The target is the antibiotic biosynthesis monooxygenase of Epibacterium ulvae.

Target sequence: MTSAPDIRIFLTGYIDIPETLYATVMAALPTHVALTRAERGCLTFEVSEDNAVSGRLRVFEIFKDQTAFDAHQLRTQQSQWYQITREIPRHFQTAVGHPPETR

Starting nanobody (VHH), numbered sequentially along the chain: QVQLVESGGGLVQVGGSLRLSCVVSGSSFSLYPIGWYRQAPGKRREMVADILGTGTTNYAGSVKGRFTISRDNAKKTSYLQMNNVKPEDTGVYYCRLDFPNNYWGQGTQVTVSS

Folding the sequences together gives this model.
Amino acid sequence: MTSAPDIRIFLTGYIDIPETLYATVMAALPTHVALTRAERGCLTFEVSEDNAVSGRLRVFEIFKDQTAFDAHQLRTQQSQWYQITREIPRHFQTAVGHPPETR
Amino acid sequence: QVQLVESGGGLVQVGGSLRLSCVVSGSSFSLYPIGWYRQAPGKRREMVADILGTGTTNYAGSVKGRFTISRDNAKKTSYLQMNNVKPEDTGVYYCRLDFPNNYWGQGTQVTVSS
Repeated sequence: MTSAPDIRIFLTGYIDIPETLYATVMAALPTHVALTRAERGCLTFEVSEDNAVSGRLRVFEIFKDQTAFDAHQLRTQQSQWYQITREIPRHFQTAVGHPPETR
Repeated sequence: QVQLVESGGGLVQVGGSLRLSCVVSGSSFSLYPIGWYRQAPGKRREMVADILGTGTTNYAGSVKGRFTISRDNAKKTSYLQMNNVKPEDTGVYYCRLDFPNNYWGQGTQVTVSS
């Protein structure tokens, strides 16, 4: 049987955007998504508004490996996106080789 | 499982110095921003200083030139050197590690007395 380990990094979760920051975050979001998707090791980067919770953005991310995930983190902390969102609490989970537990 | 433990708080006289420490466990410390925040009674928690994984530092205007943030990646520790303290520096000081989540310590009290 083929046994190569799956080393992809998965991230799922959400942020709840304060009403006072909503317009600013939503204006910055397309650029952040485009830049993240352009990163060499980004396989999936999806951000969508939650159907049931106002102001909630749900996030689903897949990176090729730990090196790609680390590069994304370093680029993000230098970005305007980080400056805009740094004080918004994150509710994220990560896992290697599979999505984090969602049940 | 990520834990942040602050220490070094206490009573300090106006114009004095104090060094706060924040030890992080359960995380890959060196790549992630770490920062110091403070909260005075009746006020919102405010950023004091941070240091990015890249080594870049940022300071609130009210502490610039008086406080210095640093990190020791081998010890997974951040330090906040507080010099020439003022009464408005009184509050509970928290460290925060960013990414993937925001992780907070429990805080350490700093009280500036005349």

All structures and binding changes described here come from computational modelling of the interface, and none has been measured.

The first variant, R96K in CDR3, is predicted to be neutral. The binder's Arg96 forms a salt bridge with target Glu87 and a hydrogen bond to the backbone of target Arg86, although this places it near the positive charge of Arg86. Lysine keeps the charge but only grazes Arg86. Meanwhile, target Arg90 gains a salt bridge with binder Asp98 and a backbone hydrogen bond with binder Pro100, which may offset what is lost. The starting design remains the current lead.

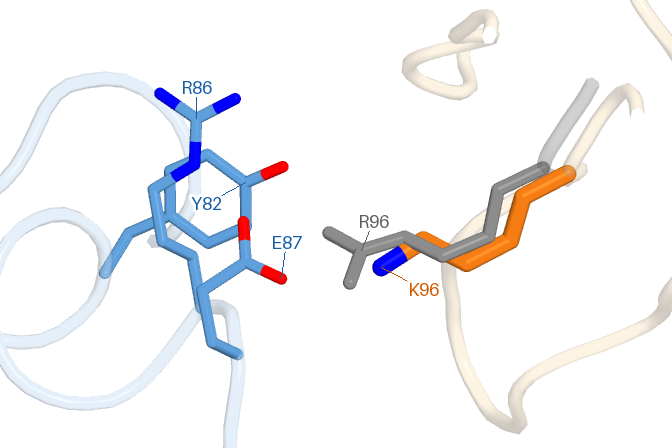
R96K beside target Tyr82, Arg86 and Glu87, with the old side chain in gray, the new one in orange and the target's residues in blue. Throughout, dashed lines are the polar contacts of just the one model drawn; the discussion ignores those that don't recur across predictions.

P33D, in CDR1, is predicted to diminish binding sharply. The binder's Pro33 rests against Gln77 and Tyr82 on the target's helical surface, and with aspartate in its place the model finds no reliable binding arrangement. Proline offers a compact nonpolar ring and restrains the backbone. Aspartate provides neither, and its charge would be costly to bury against an aromatic ring.

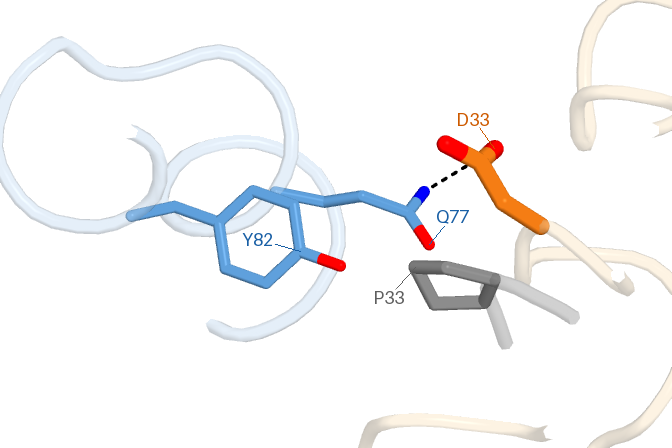
P33D with target Gln77 and Tyr82.

P33G at the same position also brings a large predicted loss. The proline's contacts with target Gln77 and Tyr82 again give way to a complex that cannot be modelled with confidence. Because glycine adds neither charge nor bulk, the result suggests that proline itself contributes something, whether its contact surface, its rigidity or both.

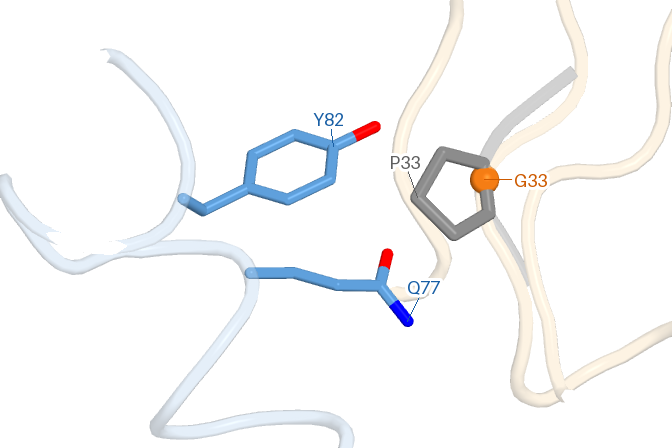
P33G with target Gln77 and Tyr82.

The variant combining P33S with L52E in CDR2 is expected to be a much weaker binder. In the current lead, binder Leu52 lightly brushes target Gln77 and Tyr82, the same residues that Pro33 lies against. With serine and glutamate facing this patch, the placement of the nanobody becomes uncertain. Removing the proline could be enough to explain this, so the effect of the glutamate cannot be separated.

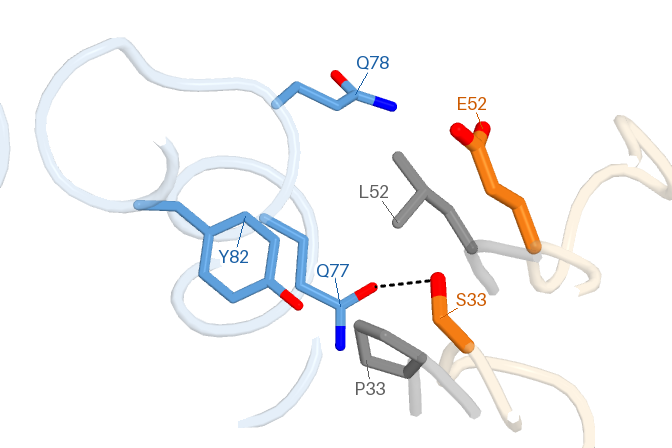
P33S and L52E with target Gln77, Gln78 and Tyr82.

N101G, in CDR3, leaves predicted binding essentially unchanged. Binder Asn101 lies against Phe92 in a target strand and hydrogen bonds to its backbone, whereas glycine makes only slight contact with target Arg90. Elsewhere, binder Phe99 gains contacts with target Leu11, Phe69 and Phe92. Binder Tyr37 loses its hydrogen bond to target Glu87, and binder Arg96 loses its bonds to target Arg86 and Glu87. Nonpolar contacts appear to replace polar ones with no net benefit, and the edit is not kept.

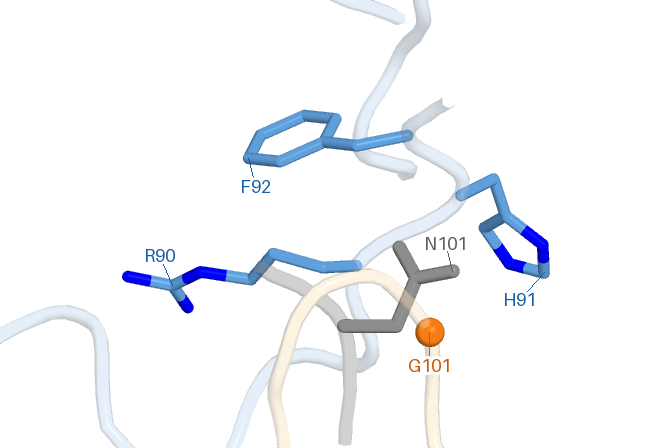
N101G with target Arg90, His91 and Phe92.

R96P is predicted to be strongly deleterious. In place of the arginine's links to target Arg86 and Glu87, there is no dependable model of the complex. Unlike the lysine tried earlier, proline has neither length nor positive charge. It also lacks a backbone amide hydrogen and may distort the strand leading into CDR3.

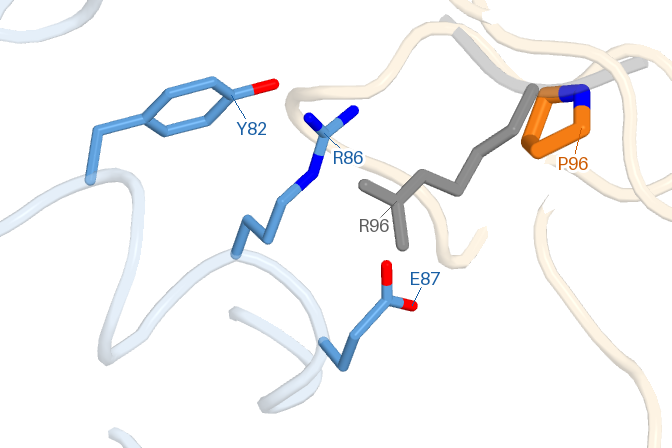
R96P, laid onto the earlier design's pose, with target Tyr82, Arg86 and Glu87.

Together, L52T and F99Y come out behind in the prediction. Binder Phe99, in CDR3, sits against target Gln73, Thr76, Tyr82 and Arg90, but tyrosine makes only glancing contacts with target Gln66, Phe69 and Gln73. Binder Thr52 retains just a light contact with target Gln77, and nearby Thr54 of the binder loses target Gln78. The added hydroxyl may keep the ring at position 99 out of its former site, although either edit could contribute to the loss.

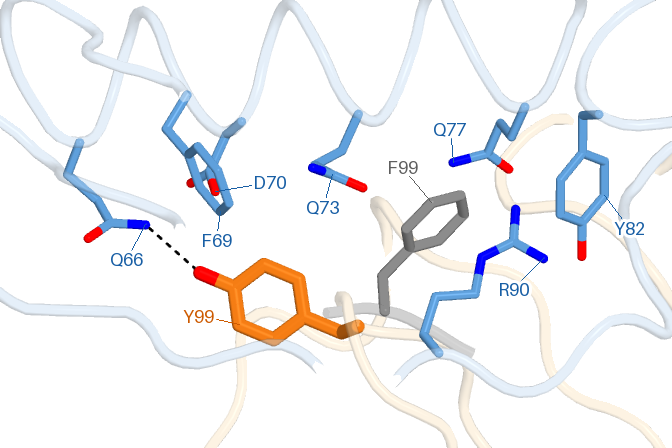
F99Y with target Gln66, Phe69, Asp70, Gln73, Gln77, Tyr82 and Arg90.

F99L on its own is predicted to boost binding. Leucine keeps the phenylalanine's contacts with target Tyr82 and Arg90 and meets Gln77 in place of Gln73 and Thr76, while binder Pro100 loses contact with target Thr94. The interface does not obviously grow, so the gain may reflect a smaller, more flexible nonpolar side chain fitting more comfortably between the target's helices and loop. This variant becomes the current lead.

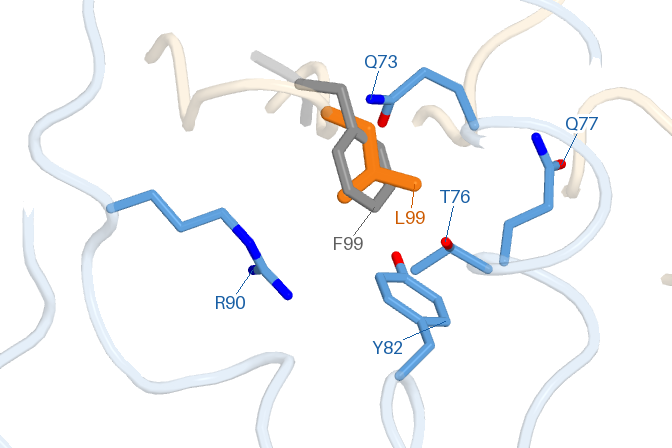
F99L with target Gln73, Thr76, Gln77, Tyr82 and Arg90.

D98G, at the neighboring CDR3 position, gives a predicted loss. In the current lead, binder Asp98 hydrogen bonds to target Tyr82 and lies against it. Glycine gives up both interactions for a faint contact with target Arg90, and the salt bridge between binder Arg96 and target Glu87 also disappears. The carboxylate is a good acceptor for a tyrosine hydroxyl, and it may also help hold the surrounding loop in position.

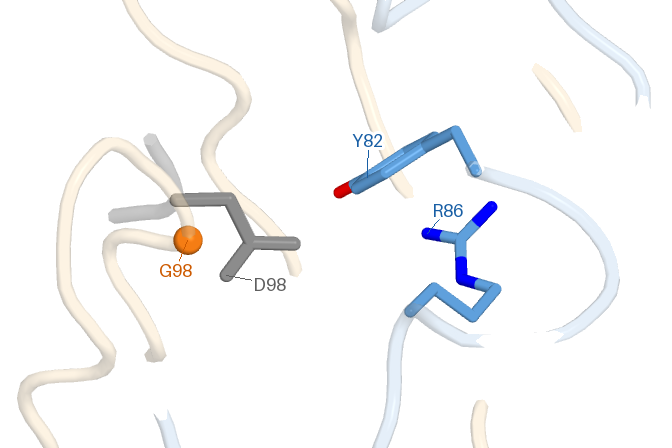
D98G with target Tyr82 and Arg86.

With N102G, the nanobody is expected to be a far weaker binder. Its Asn102, in CDR3, hydrogen bonds to the backbone of Arg90 in a target loop, and the glycine variant has no well-defined position on the target. Losing the amide side chain and loosening CDR3 are both plausible causes. Glycine is tolerated at position 101, so these adjacent asparagines appear to have quite different roles.

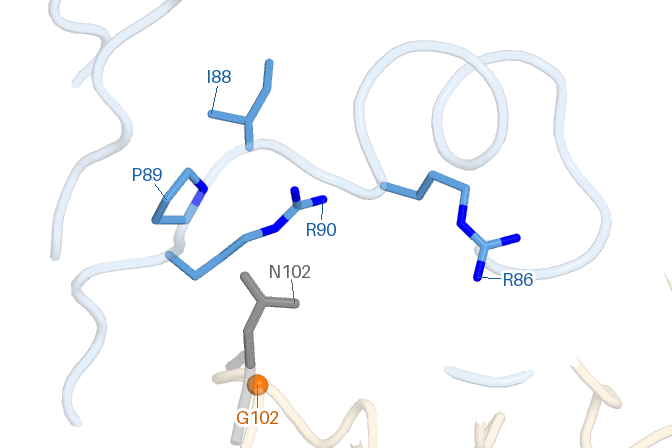
N102G with target Arg86, Ile88, Pro89 and Arg90.

G53Y, in CDR2, comes out far behind in the prediction. Binder Gly53 forms a backbone hydrogen bond to target Gln77, which tyrosine preserves while adding contact with target Leu74. Binder Leu99 also gains target Thr76, and only the contact between binder Thr54 and target Gln78 is lost. These changes do not explain so large a drop. One possibility is that the CDR2 turn needs a backbone shape that glycine adopts more easily.

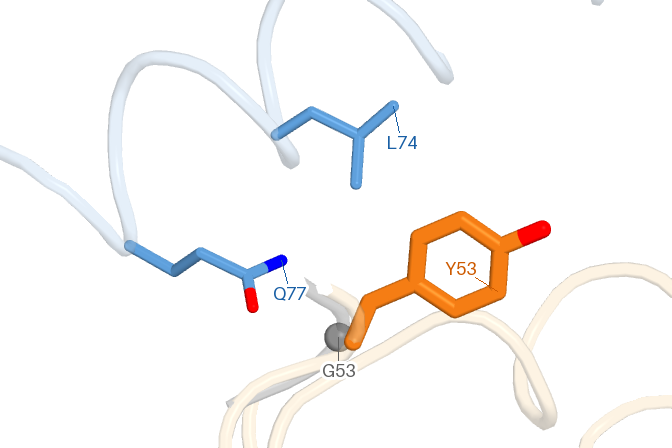
G53Y with target Leu74 and Gln77.

Pairing Y32L in CDR1 with R96S is predicted to diminish binding severely. Binder Tyr32 lies against target Gln73, while binder Arg96 engages target Arg86 and Glu87. After both are replaced, the model cannot place the nanobody reliably. Serine is too short and uncharged to reproduce the arginine's salt bridge, but this variant does not show how the loss divides between the edits.

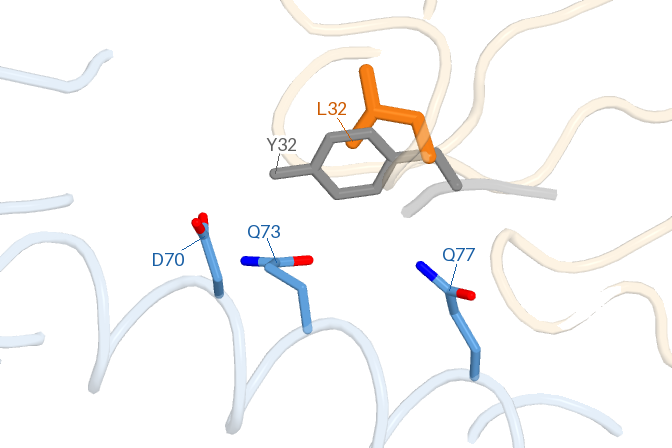
Y32L with target Asp70, Gln73 and Gln77.

L52V with L99I produces a large predicted loss. Binder Val52 sits more firmly against target Gln77 and Tyr82 than leucine does, but Ile99 keeps none of Leu99's steady contacts with target Gln77, Tyr82 and Arg90. The interface rearranges: binder Asn58 meets target Arg86 and binder Pro100 meets target Gln73 and Phe92, while binder Tyr37 and Thr54 lose target Glu87 and Gln78, respectively. Isoleucine branches closer to the backbone than leucine and may fit this site poorly, though the valine could share responsibility.

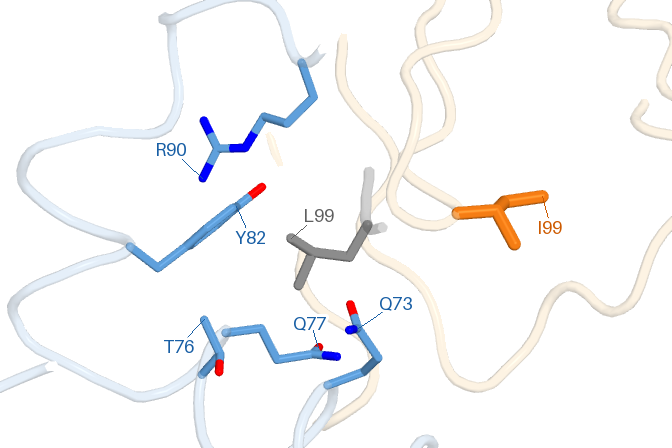
L99I with target Gln73, Thr76, Gln77, Tyr82 and Arg90.

The CDR2 pair D50E and L52V is predicted to be deleterious. Binder Asp50 forms a salt bridge with target Arg86, and the longer glutamate keeps it while also contacting and hydrogen bonding to target Tyr82. Binder Val52 only skims target Gln77. Binder Asp98 and Asn102 gain interactions with target Arg90, but target Glu87 loses its hydrogen bond to binder Tyr37 and its salt bridge with binder Arg96. The positive charge of Arg96 now lies near target Arg90 instead of Arg86. The losses at Glu87 may outweigh the additions, although neither edit can be singled out.

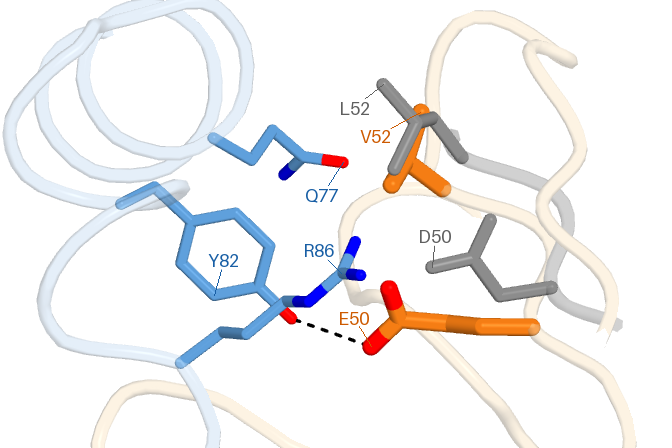
D50E and L52V with target Gln77, Tyr82 and Arg86.

L52D alone is expected to make a much weaker binder. Leucine has only marginal contact with target Gln77 and Tyr82, yet aspartate leaves the model without a credible complex. A lightly contacting position can evidently still be sensitive. A carboxylate here may be poorly solvated against the target, or repelled by the binder's own Asp50.

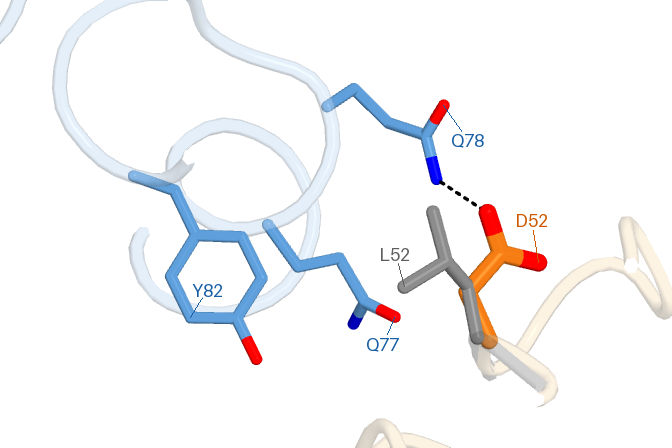
L52D with target Gln77, Gln78 and Tyr82.

For P33N combined with R96N, the prediction is a large loss. Binder Asn33 replaces the proline's nonpolar contacts with a backbone hydrogen bond to target Gln77 and a hydrogen bond to target Tyr82. Binder Asn96 makes no lasting contact, so the arginine's links to target Arg86 and Glu87 are gone. Binder Tyr37 also leaves Glu87, and binder Gly53 loses its bond to Gln77. The new hydrogen bonds apparently cannot compensate for changes at two positions that have each proved sensitive.

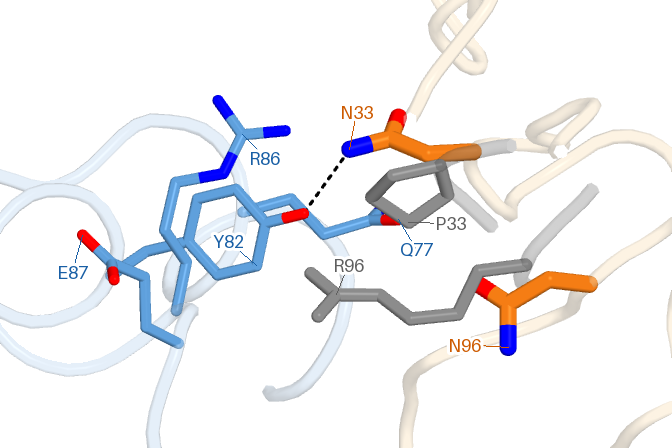
P33N and R96N with target Gln77, Tyr82, Arg86 and Glu87.

S28N in CDR1 together with N102Q is predicted to boost binding substantially. Neither serine nor asparagine at binder position 28 has a steady target contact. At position 102, asparagine bonds only to the backbone of target Arg90, whereas glutamine hydrogen bonds to the backbones of Arg86, Ile88 and Arg90 and rests against Pro89. Binder Pro100 and Asn101 gain contacts with target Phe92 and Arg90, respectively, although binder Asp98 and Leu99 lie less closely against target Tyr82, and Leu99 leaves target Gln77. The extra methylene probably lets the amide reach further into the target loop, but the edits are not tested separately. Both are carried forward in the new current lead.

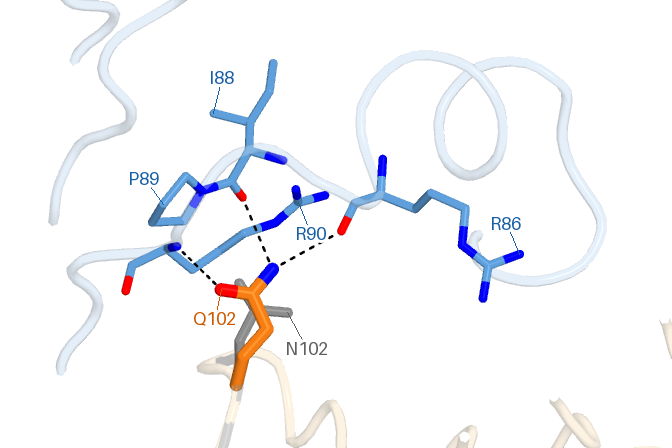
N102Q with target Arg86, Ile88, Pro89 and Arg90.

On this background, L52V with R96K comes out behind in the prediction. Binder Leu52 now sits against target Gln77, and valine weakens that contact. Lysine exchanges the arginine's bonds to target Arg86 and Glu87 for slight contacts. Binder Gln102 also loses its bond to the Arg86 backbone, and binder Pro100 and Asn101 lose their recently gained contacts. New interactions of binder Asp98 with target Tyr82 and Arg90, and of binder Leu99 with target Gln77, seem insufficient to compensate. Since R96K was neutral in the starting design, the loss may come from the valine or from a greater need for arginine alongside Gln102.

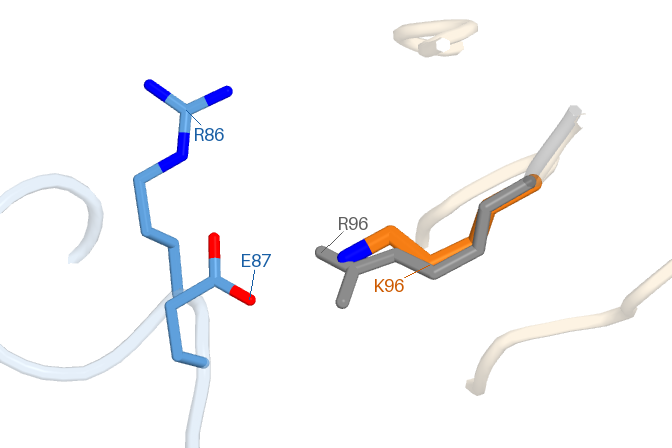
R96K with target Arg86 and Glu87.

Y32L, this time alone, is predicted to be beneficial. Binder Tyr32 rests against target Gln73, while leucine only brushes Gln73 and Gln77, so the gain probably arises elsewhere. Binder Asn28 now hydrogen bonds to target Asp70, and binder Asp98 gains close contact with target Tyr82 and a salt bridge with target Arg90, though binder Pro100 loses target Phe92. The smaller side chain may let CDR1 and CDR3 settle more favorably. This result points toward R96S as the cause of the earlier paired loss, with the caveat that the background differs. Y32L is kept.

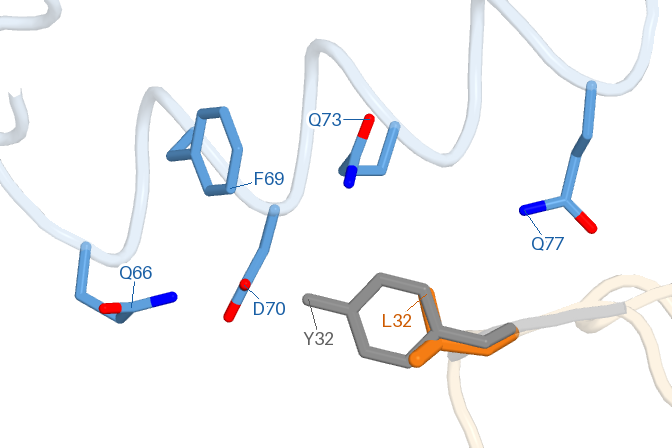
Y32L with target Gln66, Phe69, Asp70, Gln73 and Gln77.

The best design overall carries S28N, Y32L, F99L and N102Q. It is expected to be a much stronger binder than the starting nanobody, and its interface is modelled with confidence.

Final sequence: QVQLVESGGGLVQVGGSLRLSCVVSGSNFSLLPIGWYRQAPGKRREMVADILGTGTTNYAGSVKGRFTISRDNAKKTSYLQMNNVKPEDTGVYYCRLDLPNQYWGQGTQVTVSS

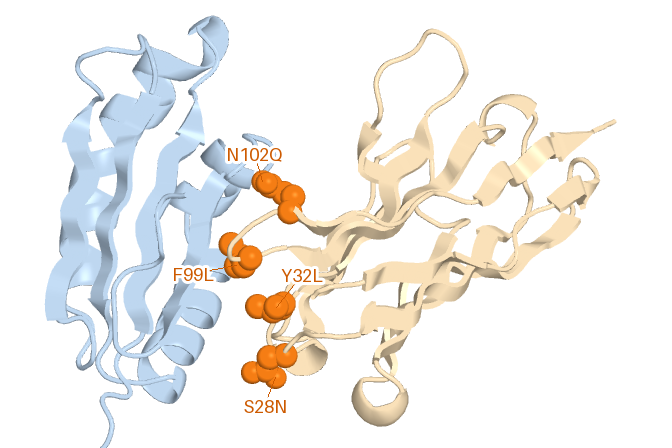
The whole final complex, with the target in pale blue, the binder in pale orange and the side chains that differ from the start as orange spheres.

On the target's helical surface, the predictions favor compact, largely nonpolar binder residues: Pro33 against target Gln77 and Tyr82, leucine at position 52 beside it, and leucine at position 99 against target Gln73 and Tyr82. Leucine is also preferred to tyrosine at position 32 in the improved background, and glycine to tyrosine at position 53, where the backbone bonds to target Gln77. Binder Leu31 and Asn28 engage target Asp70, and binder Thr54 meets target Gln78, though their individual contributions are untested.

Around target residues 86 to 92, the predictions favor matched charges and hydrogen bonds to the backbone. Binder Asp50 pairs with target Arg86, binder Arg96 and framework Tyr37 hold target Glu87, and binder Asp98 links target Tyr82 and Arg90. Position 102 appears best served by glutamine, whose amide is long enough to reach along the loop backbone. Position 101 is more forgiving, at least in the starting design.

The predictions argue against replacing Pro33, placing an acid at position 52, using glycine at 98 or 102, or removing the long, positive side chain at 96. Tyrosine or isoleucine at 99, glutamate at 50, and valine or threonine at 52 are also suspect, although each appears only alongside another edit. Added contacts alone are a poor guide, since several variants gain them and are still predicted to bind more weakly.